# Fitting a helical minibinder to the surface of MbtK

This site on MbtK, a lysine N-acyltransferase from Streptomycetaceae, posed a problem of mixed chemistry. Acidic and basic side chains lay near small nonpolar residues and exposed backbone. A binder had to cover the nonpolar patch while offering partners to the polar groups from which it displaced water.

Target sequence: MRETPQGGIAGEATLLVPATEEHLPLLARWFADPEFVRGWGGRPLTREEVAAKYTGRRRPAVESLLVLQGADPVGYAQYVPAGPLEGGIDMVLLPRAQGRGLGPDAARALVRHLHTVLGWERVTVDPEACDHRAVRAWTKAGFRPVGPQGSQLLMESLE

Starting minibinder, 82 residues: VELTPRQRERAAEVEAAARELKAQGLDPEDPRFVRAMAELYDPAGGADEVDAWRAAFHAVFPDIDSKDFSDSLYMVQREVNR

A model of the two together, with the target as the first chain:
């Protein structure tokens, strides 16, 4: 009997669960919306691009997650290993879910999981430096600046 | 941020390698692309190396966004650290 993940990665008010192909209609709508993509970065994506990138097809190189509040999908998150004990994460919430502490809550829960379950000693994020809302949110989640990296600010959370 | 002359030379090296792989039909998410590029990546180069790689990837893959670049770079780093 293969062990099935139980309940996802729980924060105080949020839950991270695996993104799957079943979520493609939802994710395709989100990533086609320029307002959502401004929070994520990059450009609006086609349904085919979203299916390839954000529905879990890139496992184990990229782990794709949904951010839930209760049963309500409110965002997307991922983590990407860069070595046995380190890697990066990223997260975006729907505009209606922003400014309510949900991002930092989910991010703290993810970082705790990466440290305690995967044994990561270093977690990084690389928001655009001019995206002051994102930088503040990552700071609330316990990340600290390392330094500039092009237009981005490298930030880290250490075990 | 504008690259230094050394970073431009480095970016040209990365660009040449990436163009060769692109010509073979490989993209930044392909494990074969990642493995080949990992042989070139200098983990000691820090932010200067990353900036050169970013410039090179944008030159070769004009539609690549910061997320695709970051994901590919993490995968390259993972291959180097294997």
């Amino acid at each position: 009997m293969r062990e099935t993940p139980q309940g996802g990665i729980a924060g105080e008010a949020t839950l991270l669960v695996p993104a799957t192909e079943e979520h493609l209609p939802l994710l395709a709508r989100w990533f086609a919306d320029p307002e959502f993509v401004r929070g994520w970065g990059g450009r609006p994506l086609t349904r085919e691009e979203v299916a390839a990138k954000y529905t879990g097809r890139r496992r184990p190189a990229v782990e794709s997650l949904l951010v839930l509040q209760g049963a309500d999908p409110v965002g997307y998150a991922q983590y990407v290993p860069a070595g046995p004990l380190e890697g990066g994460i990223d997260m975006v919430l729907l505009p209606r879910a922003q400014g309510r502490g949900l991002g930092p809550d989910a991010a703290r829960a993810l970082v705790r999981h990466l440290h305690t379950v995967l044994g990561w000693e270093r977690v990084t994020v690389d928001p655009e430096a001019c995206d002051h809302r994102a930088v503040r949110a990552w700071t609330k989640a316990g990340f600290r600046p390392v330094g500039p990296q092009g237009s981005q600010l490298l930030m880290e959370s250490l075990e | 941020v504008e690259l230094t002359p050394r970073q431009r030379e480095r970016a040209a090296e990365v660009e040449a390698a990436a163009r060769e792989l692109k010509a073979q039909g490989l993209d930044p998410e392909d494990p074969r692309f990642v493995r080949a590029m990992a042989e070139l990546y200098d983990p000691a180069g820090g932010a200067d190396e990353v900036d050169a790689w970013r410039a090179a990837f944008h030159a070769v893959f004009p539609d690549i966004d910061s997320k695709d670049f970051s994901d590919s770079l993490y995968m390259v780093q993972r291959e180097v650290n294997r």

All structures and outcomes here were computed rather than measured, so each ranking is a prediction of binding.

The binder's fourth helix formed most of the starting interface. Its Lys67, Asp68 and Asp71 made salt bridges with target Asp90, Lys53 and Arg58, respectively, while its later turns lay along target Val80, Pro81 and Ala82. The third helix reached target Gln149, Gly150 and Gln152. Each mutant was made by editing the best binder so far, called the baseline, and was compared with it.

## Along the fourth helix

The first mutant combined K67N and M75W and ranked far worse than the starting design. Binder Lys67 had paired with target Asp90, rested against target Trp40 and hydrogen-bonded to its backbone, while binder Met75 had touched target Ala61. The mutant could not be placed reliably on the target. Asparagine lacks lysine's reach and charge, and tryptophan is much bulkier than methionine, so either edit could have been responsible.

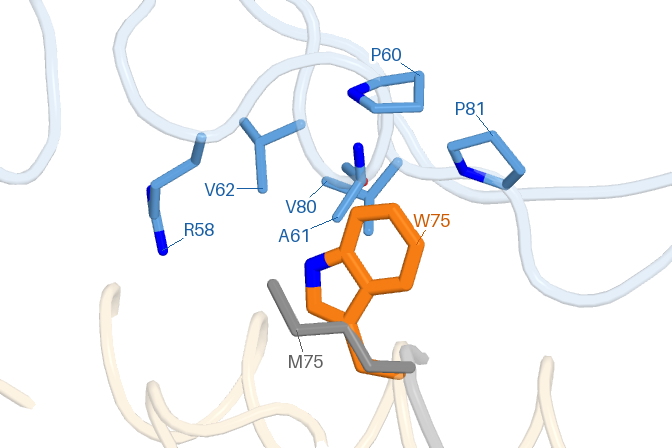
M75W laid onto the baseline pose, with the old side chain in gray, the new one in orange, and target residues including Ala61, Val62 and Val80 in blue. Throughout, dashed lines are the polar contacts of just the one model drawn; the description keeps to bonds found in a majority of the models.

With N81I, the design ranked far worse. Binder Asn81 had hydrogen-bonded to the backbone of target Ala82, which an isoleucine side chain cannot do. That loss was a plausible cause, although no dependable structure of the complex emerged to confirm it.

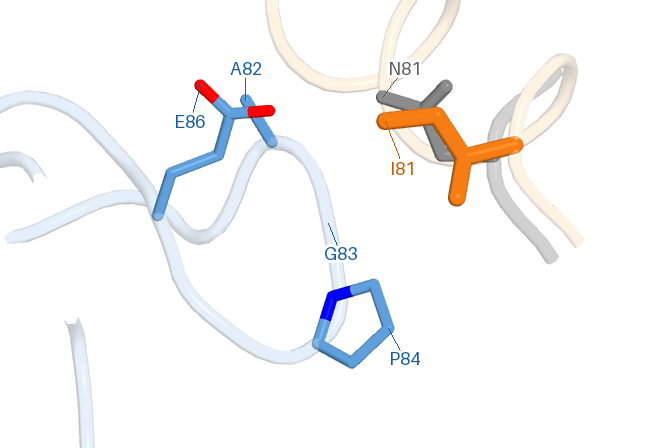
N81I laid onto the baseline pose beside target Ala82, Gly83, Pro84 and Glu86.

R78F also ranked far worse. Binder Arg78 had lain against target Pro81 and Ala82, with a backbone-to-backbone hydrogen bond to the latter. Phenylalanine could in principle keep such a bond, so its rigid, nonpolar ring may have been the difficulty, but the mutant's placement was too uncertain to tell.

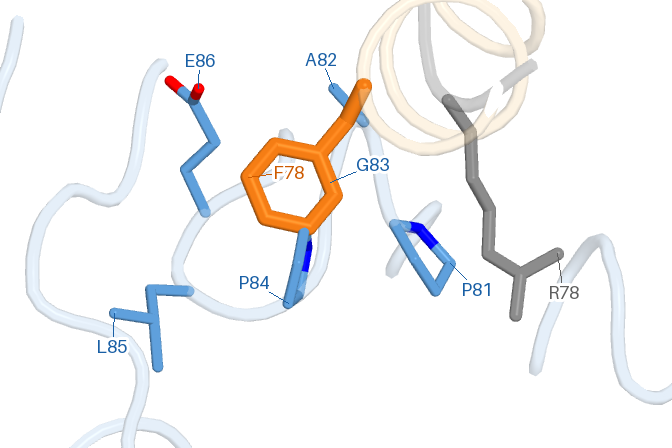
R78F overlaid on the baseline pose near target Pro81, Ala82 and Gly83.

The pair R54A and K67R ranked worse. Alanine removed the side chain with which binder Arg54, on the third helix, had hydrogen-bonded to target Gln152. Arginine kept the positive charge that had faced target Asp90, but spread it over a broader group. The new contacts were unresolved, and the effects of the two edits could not be separated.

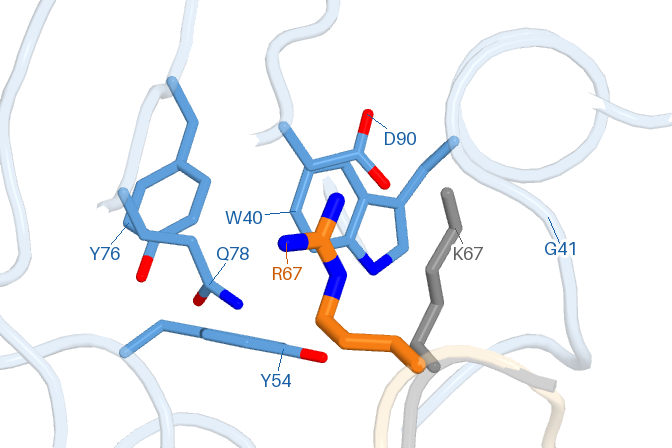
K67R overlaid on the baseline pose near target Trp40, Tyr54, Gln78 and Asp90.

Q77Y produced a mutant that ranked worse, leaving the starting design as the baseline. Binder Gln77 had leaned on target Ala82. So small a partner may have offered little to a large aromatic ring, though the prediction gave no trustworthy position for the tyrosine.

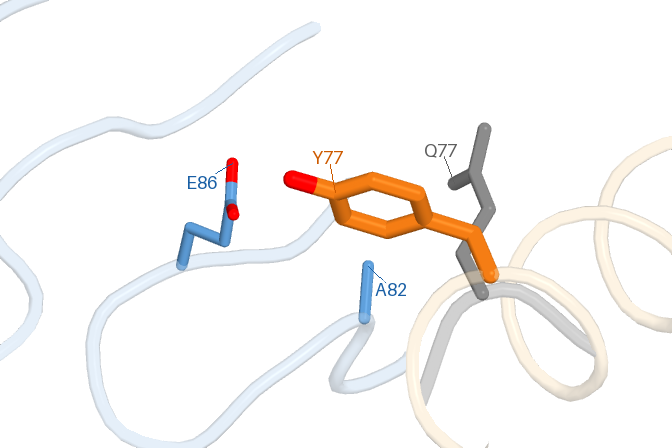
Q77Y laid onto the baseline pose beside target Ala82 and Glu86.

## Facing the target's strands

The next mutant carried V34I and Y74K, and it ranked far better. Binder Tyr74 had covered target Val80, Ala82 and Gly88 and hydrogen-bonded to target Thr124. Lys74 kept the packing, as lysine's long hydrocarbon stem allows, but lost the hydrogen bond. The bond from binder Arg54 to target Gln152 also disappeared. Binder position 34, on the second helix, had no lasting contact with the target before or after.

These contacts did not explain the gain. A positive charge near target Asp126 may have helped, or isoleucine may have improved the binder's own packing, but neither edit was tested alone. Both were carried into the new baseline.

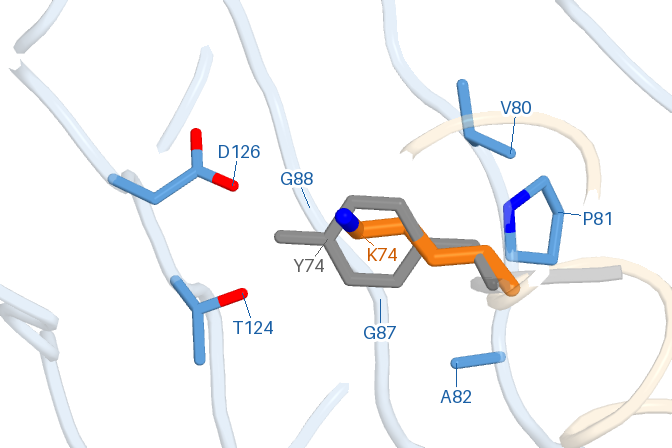
Y74K among target Val80, Ala82, Gly88, Thr124 and Asp126.

K74I ranked far worse than this baseline. Where binder Lys74 had met target Val80, Ala82 and Gly88, Ile74 met Val62 and Val80, and the binder sat differently on the target. Hydrophobicity alone was apparently insufficient here. Both tyrosine and lysine offered a long reach and a polar tip, which the short, branched isoleucine lacked.

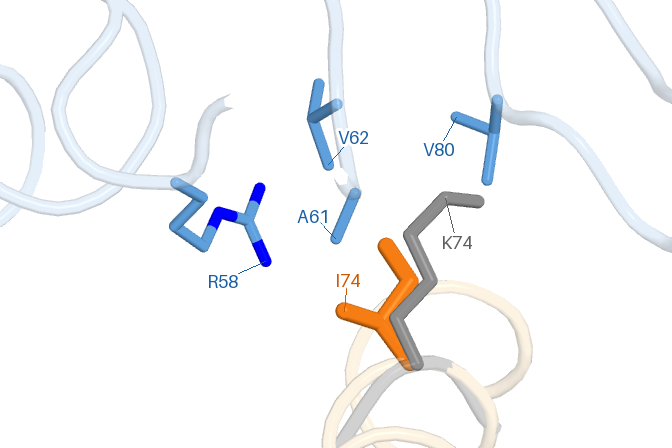
K74I with the earlier binder laid onto the mutant's pose, near target Arg58, Ala61, Val62 and Val80.

## The charged patch and neighboring loops

Together, K67E and D68N ranked far worse. The first edit put a negative charge where binder Lys67 had engaged target Asp90, Trp40 and Gly41. The second neutralized binder Asp68, the partner of target Lys53. No reliable complex was predicted. Spoiled charge pairing was a reasonable explanation, with each edit's share unknown.

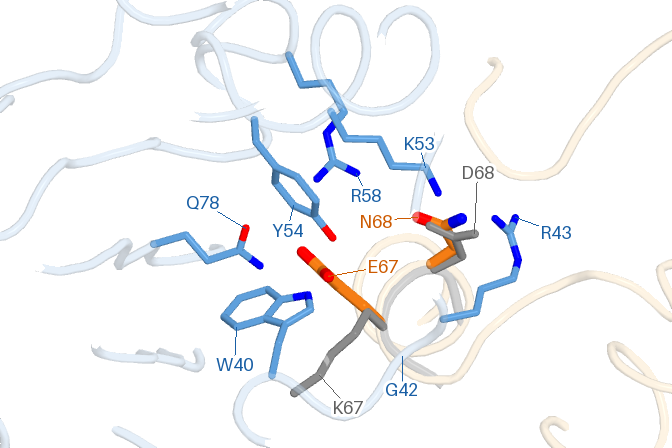
K67E and D68N overlaid on the baseline pose near target Trp40, Lys53, Tyr54 and Arg58.

A mutant with D65H and S70Y likewise ranked far worse. In the baseline, Asp65 in a binder loop had only grazed target Gly42 and Arg43, and binder Ser70 had just reached target Asp126. Such light contacts hardly accounted for the drop, and the mutant's placement was uncertain. One or both sites may have lacked room for a ring.

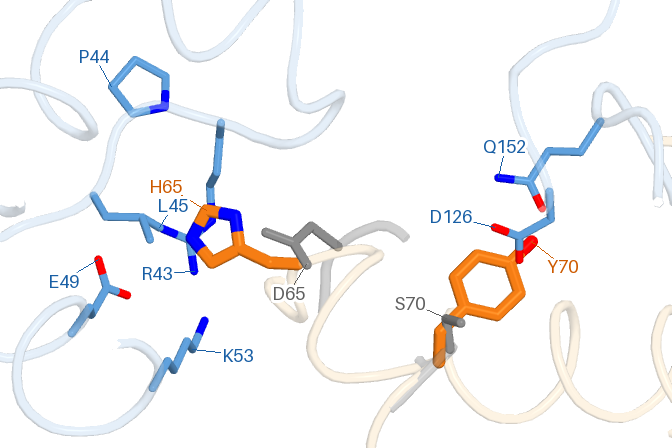
D65H and S70Y laid onto the baseline pose near target Arg43, Lys53, Asp126 and Gln152.

After the single edit D71F, the design ranked far worse. Binder Asp71 had formed a salt bridge with target Arg58 and a hydrogen bond with target Gln78, whereas Phe71 merely rested against target Arg58 and Val62. The losses spread: binder Glu29 gave up its own salt bridge to target Arg58, and binder Lys74 lost touch with target Ala82 and Gly88. New nonpolar contact seemed a poor substitute for this polar network.

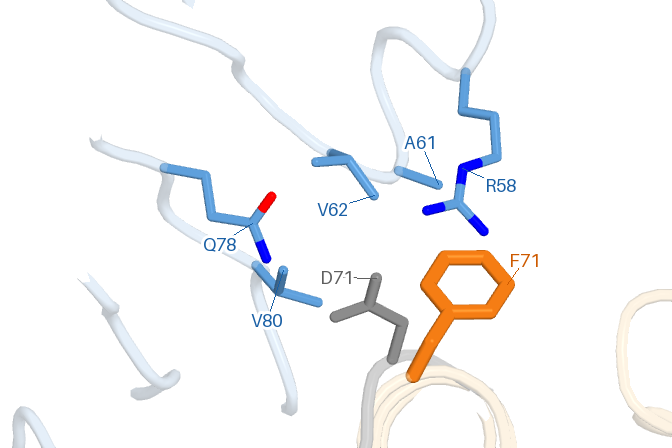
D71F with target Arg58, Ala61, Val62, Gln78 and Val80.

E29K ranked far worse as well. It reversed the charge of the binder loop residue that had paired with target Arg58. The mutant had no well-defined position on the target, but exchanging attraction for repulsion was a likely cause. Along with D71F, it suggested that this arginine was best met by acidic side chains.

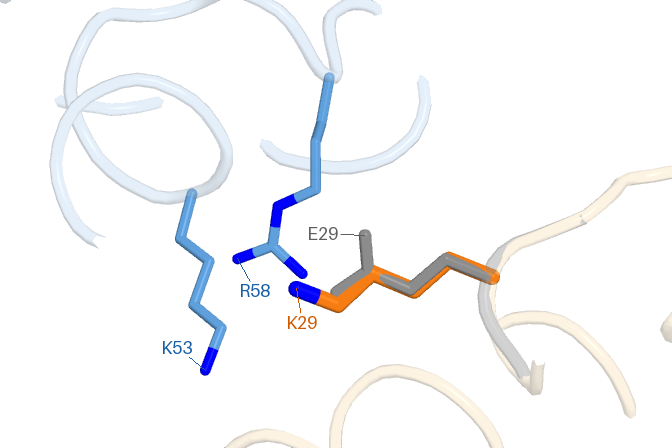
E29K overlaid on the baseline pose beside target Lys53 and Arg58.

Combining D51Y with K67I gave a mutant that ranked far worse. Binder Asp51, on the third helix, had hydrogen-bonded to the backbone of target Gly150, and tyrosine would have struggled to match that geometry. Isoleucine at binder position 67 could supply neither the salt bridge to target Asp90 nor a side-chain hydrogen bond to target Trp40. With the new contacts unresolved, either edit remained a possible cause.

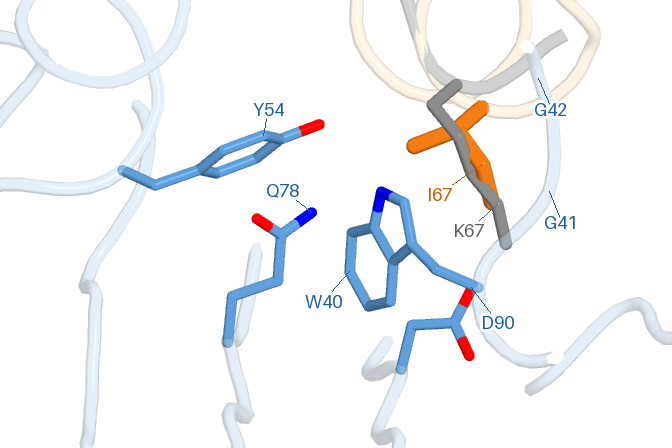
K67I near target Trp40, Gly41, Tyr54 and Asp90.

## The two ends of the fourth helix

R78N ranked better and was carried forward alongside V34I and Y74K. Binder Asn78 stayed against target Pro81 and Ala82, while a hydrogen bond to the backbone of target Gly83 replaced the earlier backbone bond to Ala82. Binder Asn81 also gained contact with target Pro84. A compact amide probably suited this exposed backbone more closely than the long arginine did, a reading consistent with the poor result for bulky, nonpolar phenylalanine.

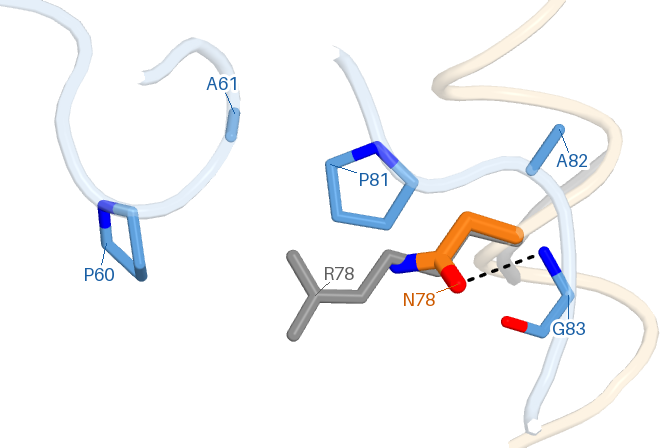
R78N beside target Pro81, Ala82 and Gly83.

The mutant bearing K67Y and Q77M ranked far worse than the updated baseline. Binder Tyr67 touched target Trp40 and Asp90 but lacked lysine's salt bridge and backbone hydrogen bond, while binder Met77 kept glutamine's contact with target Ala82. Elsewhere, binder Ser66 and Ser70 gained hydrogen bonds to target Glu128 and Gln152, respectively, and binder Asp65 lost contact with target Gly42. The contacts pointed toward position 67 as the cause, although the paired edits left that unproven.

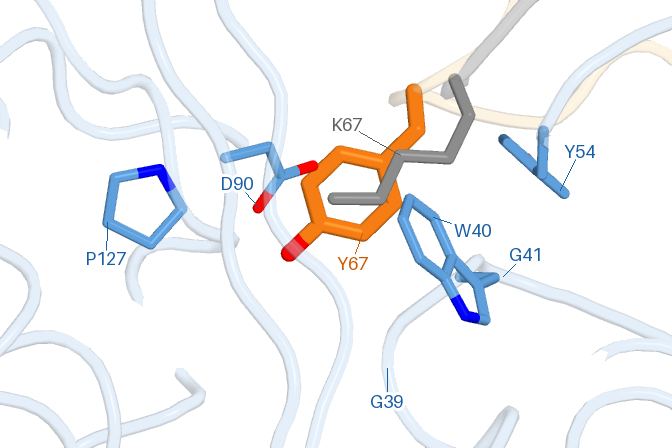
K67Y among target Trp40, Gly41, Tyr54 and Asp90.

## The third helix and the following loop

H58F left the ranking about the same and was not kept. Neither histidine nor phenylalanine at this third-helix position made persistent contact with the target, which may be why the exchange mattered so little.

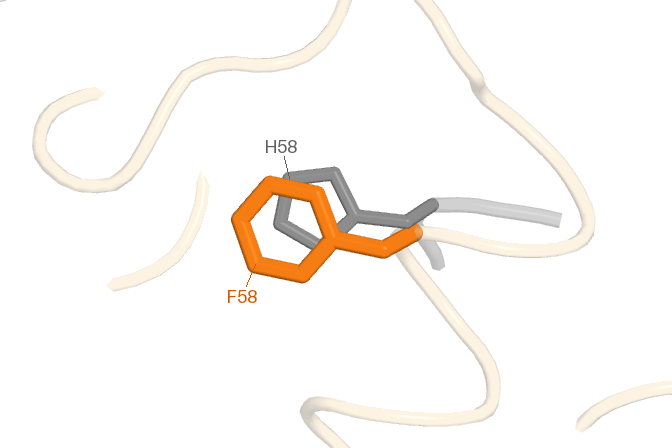
H58F on the binder, with no target residue close enough to be drawn.

With F57Y and I64M, the design ranked better, and both edits were kept. Binder position 57 in the third helix and position 64 in the following loop had no stable contact with the target before or after. Binder Asp51, however, gained contact with target Gln149. A small adjustment within the binder may have repositioned the helix, but the benefit could not be assigned to either edit.

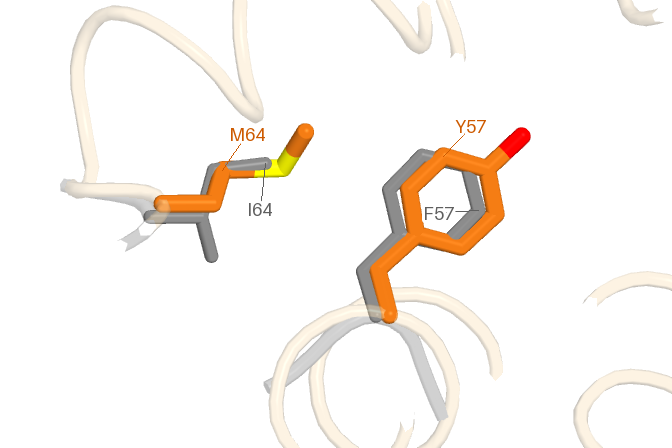
F57Y and I64M on the binder, with no target residue near enough to appear.

## The whole interface

This last mutant was the best design overall. It carried V34I, F57Y, I64M, Y74K and R78N and ranked far better than the start. Its interface was predicted with confidence and included a salt bridge between binder Lys74 and target Asp126.

Final sequence: VELTPRQRERAAEVEAAARELKAQGLDPEDPRFIRAMAELYDPAGGADEVDAWRAAYHAVFPDMDSKDFSDSLKMVQNEVNR

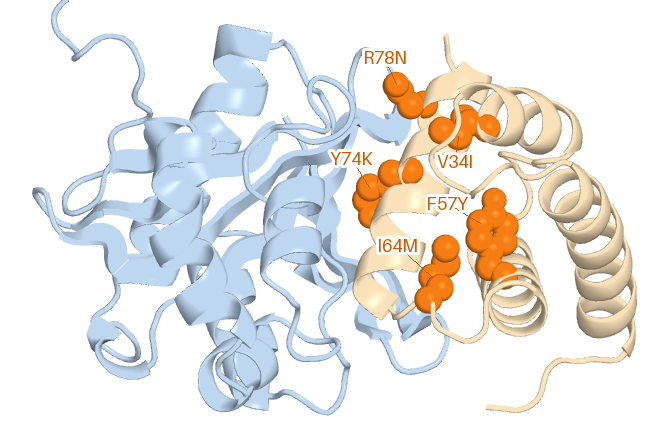
The final complex, with the target in pale blue, the binder in pale orange and side chains that differ from the start as orange spheres.

The predictions favored a binder that matched the target's charges. Acidic side chains at binder positions 29 and 71 met target Arg58, and single edits supported both. Binder Asp68 met target Lys53, while binder Lys67 joined target Asp90 to the backbone of target Trp40. Every mutant that replaced this lysine ranked worse or far worse, though each also carried a second edit.

Along the target's strands, the predictions favored a long side chain with a polar tip at binder position 74, where lysine could cover target Val80, Ala82 and Gly88 and reach Asp126. They favored asparagines at binder positions 78 and 81 for the backbone of target Gly83 and Ala82. Binder Met75 and Gln77 added packing, and binder Val50 and Asp51 held the edge at target Gln149 and Gly150.

The changes to avoid, by these predictions, were reversing or removing paired charges, placing isoleucine at binder position 74 or 81, and introducing aromatic rings at 71, 77 or 78. On this surface, the predictions favored polar groups of suitable reach and charge over added hydrophobic bulk.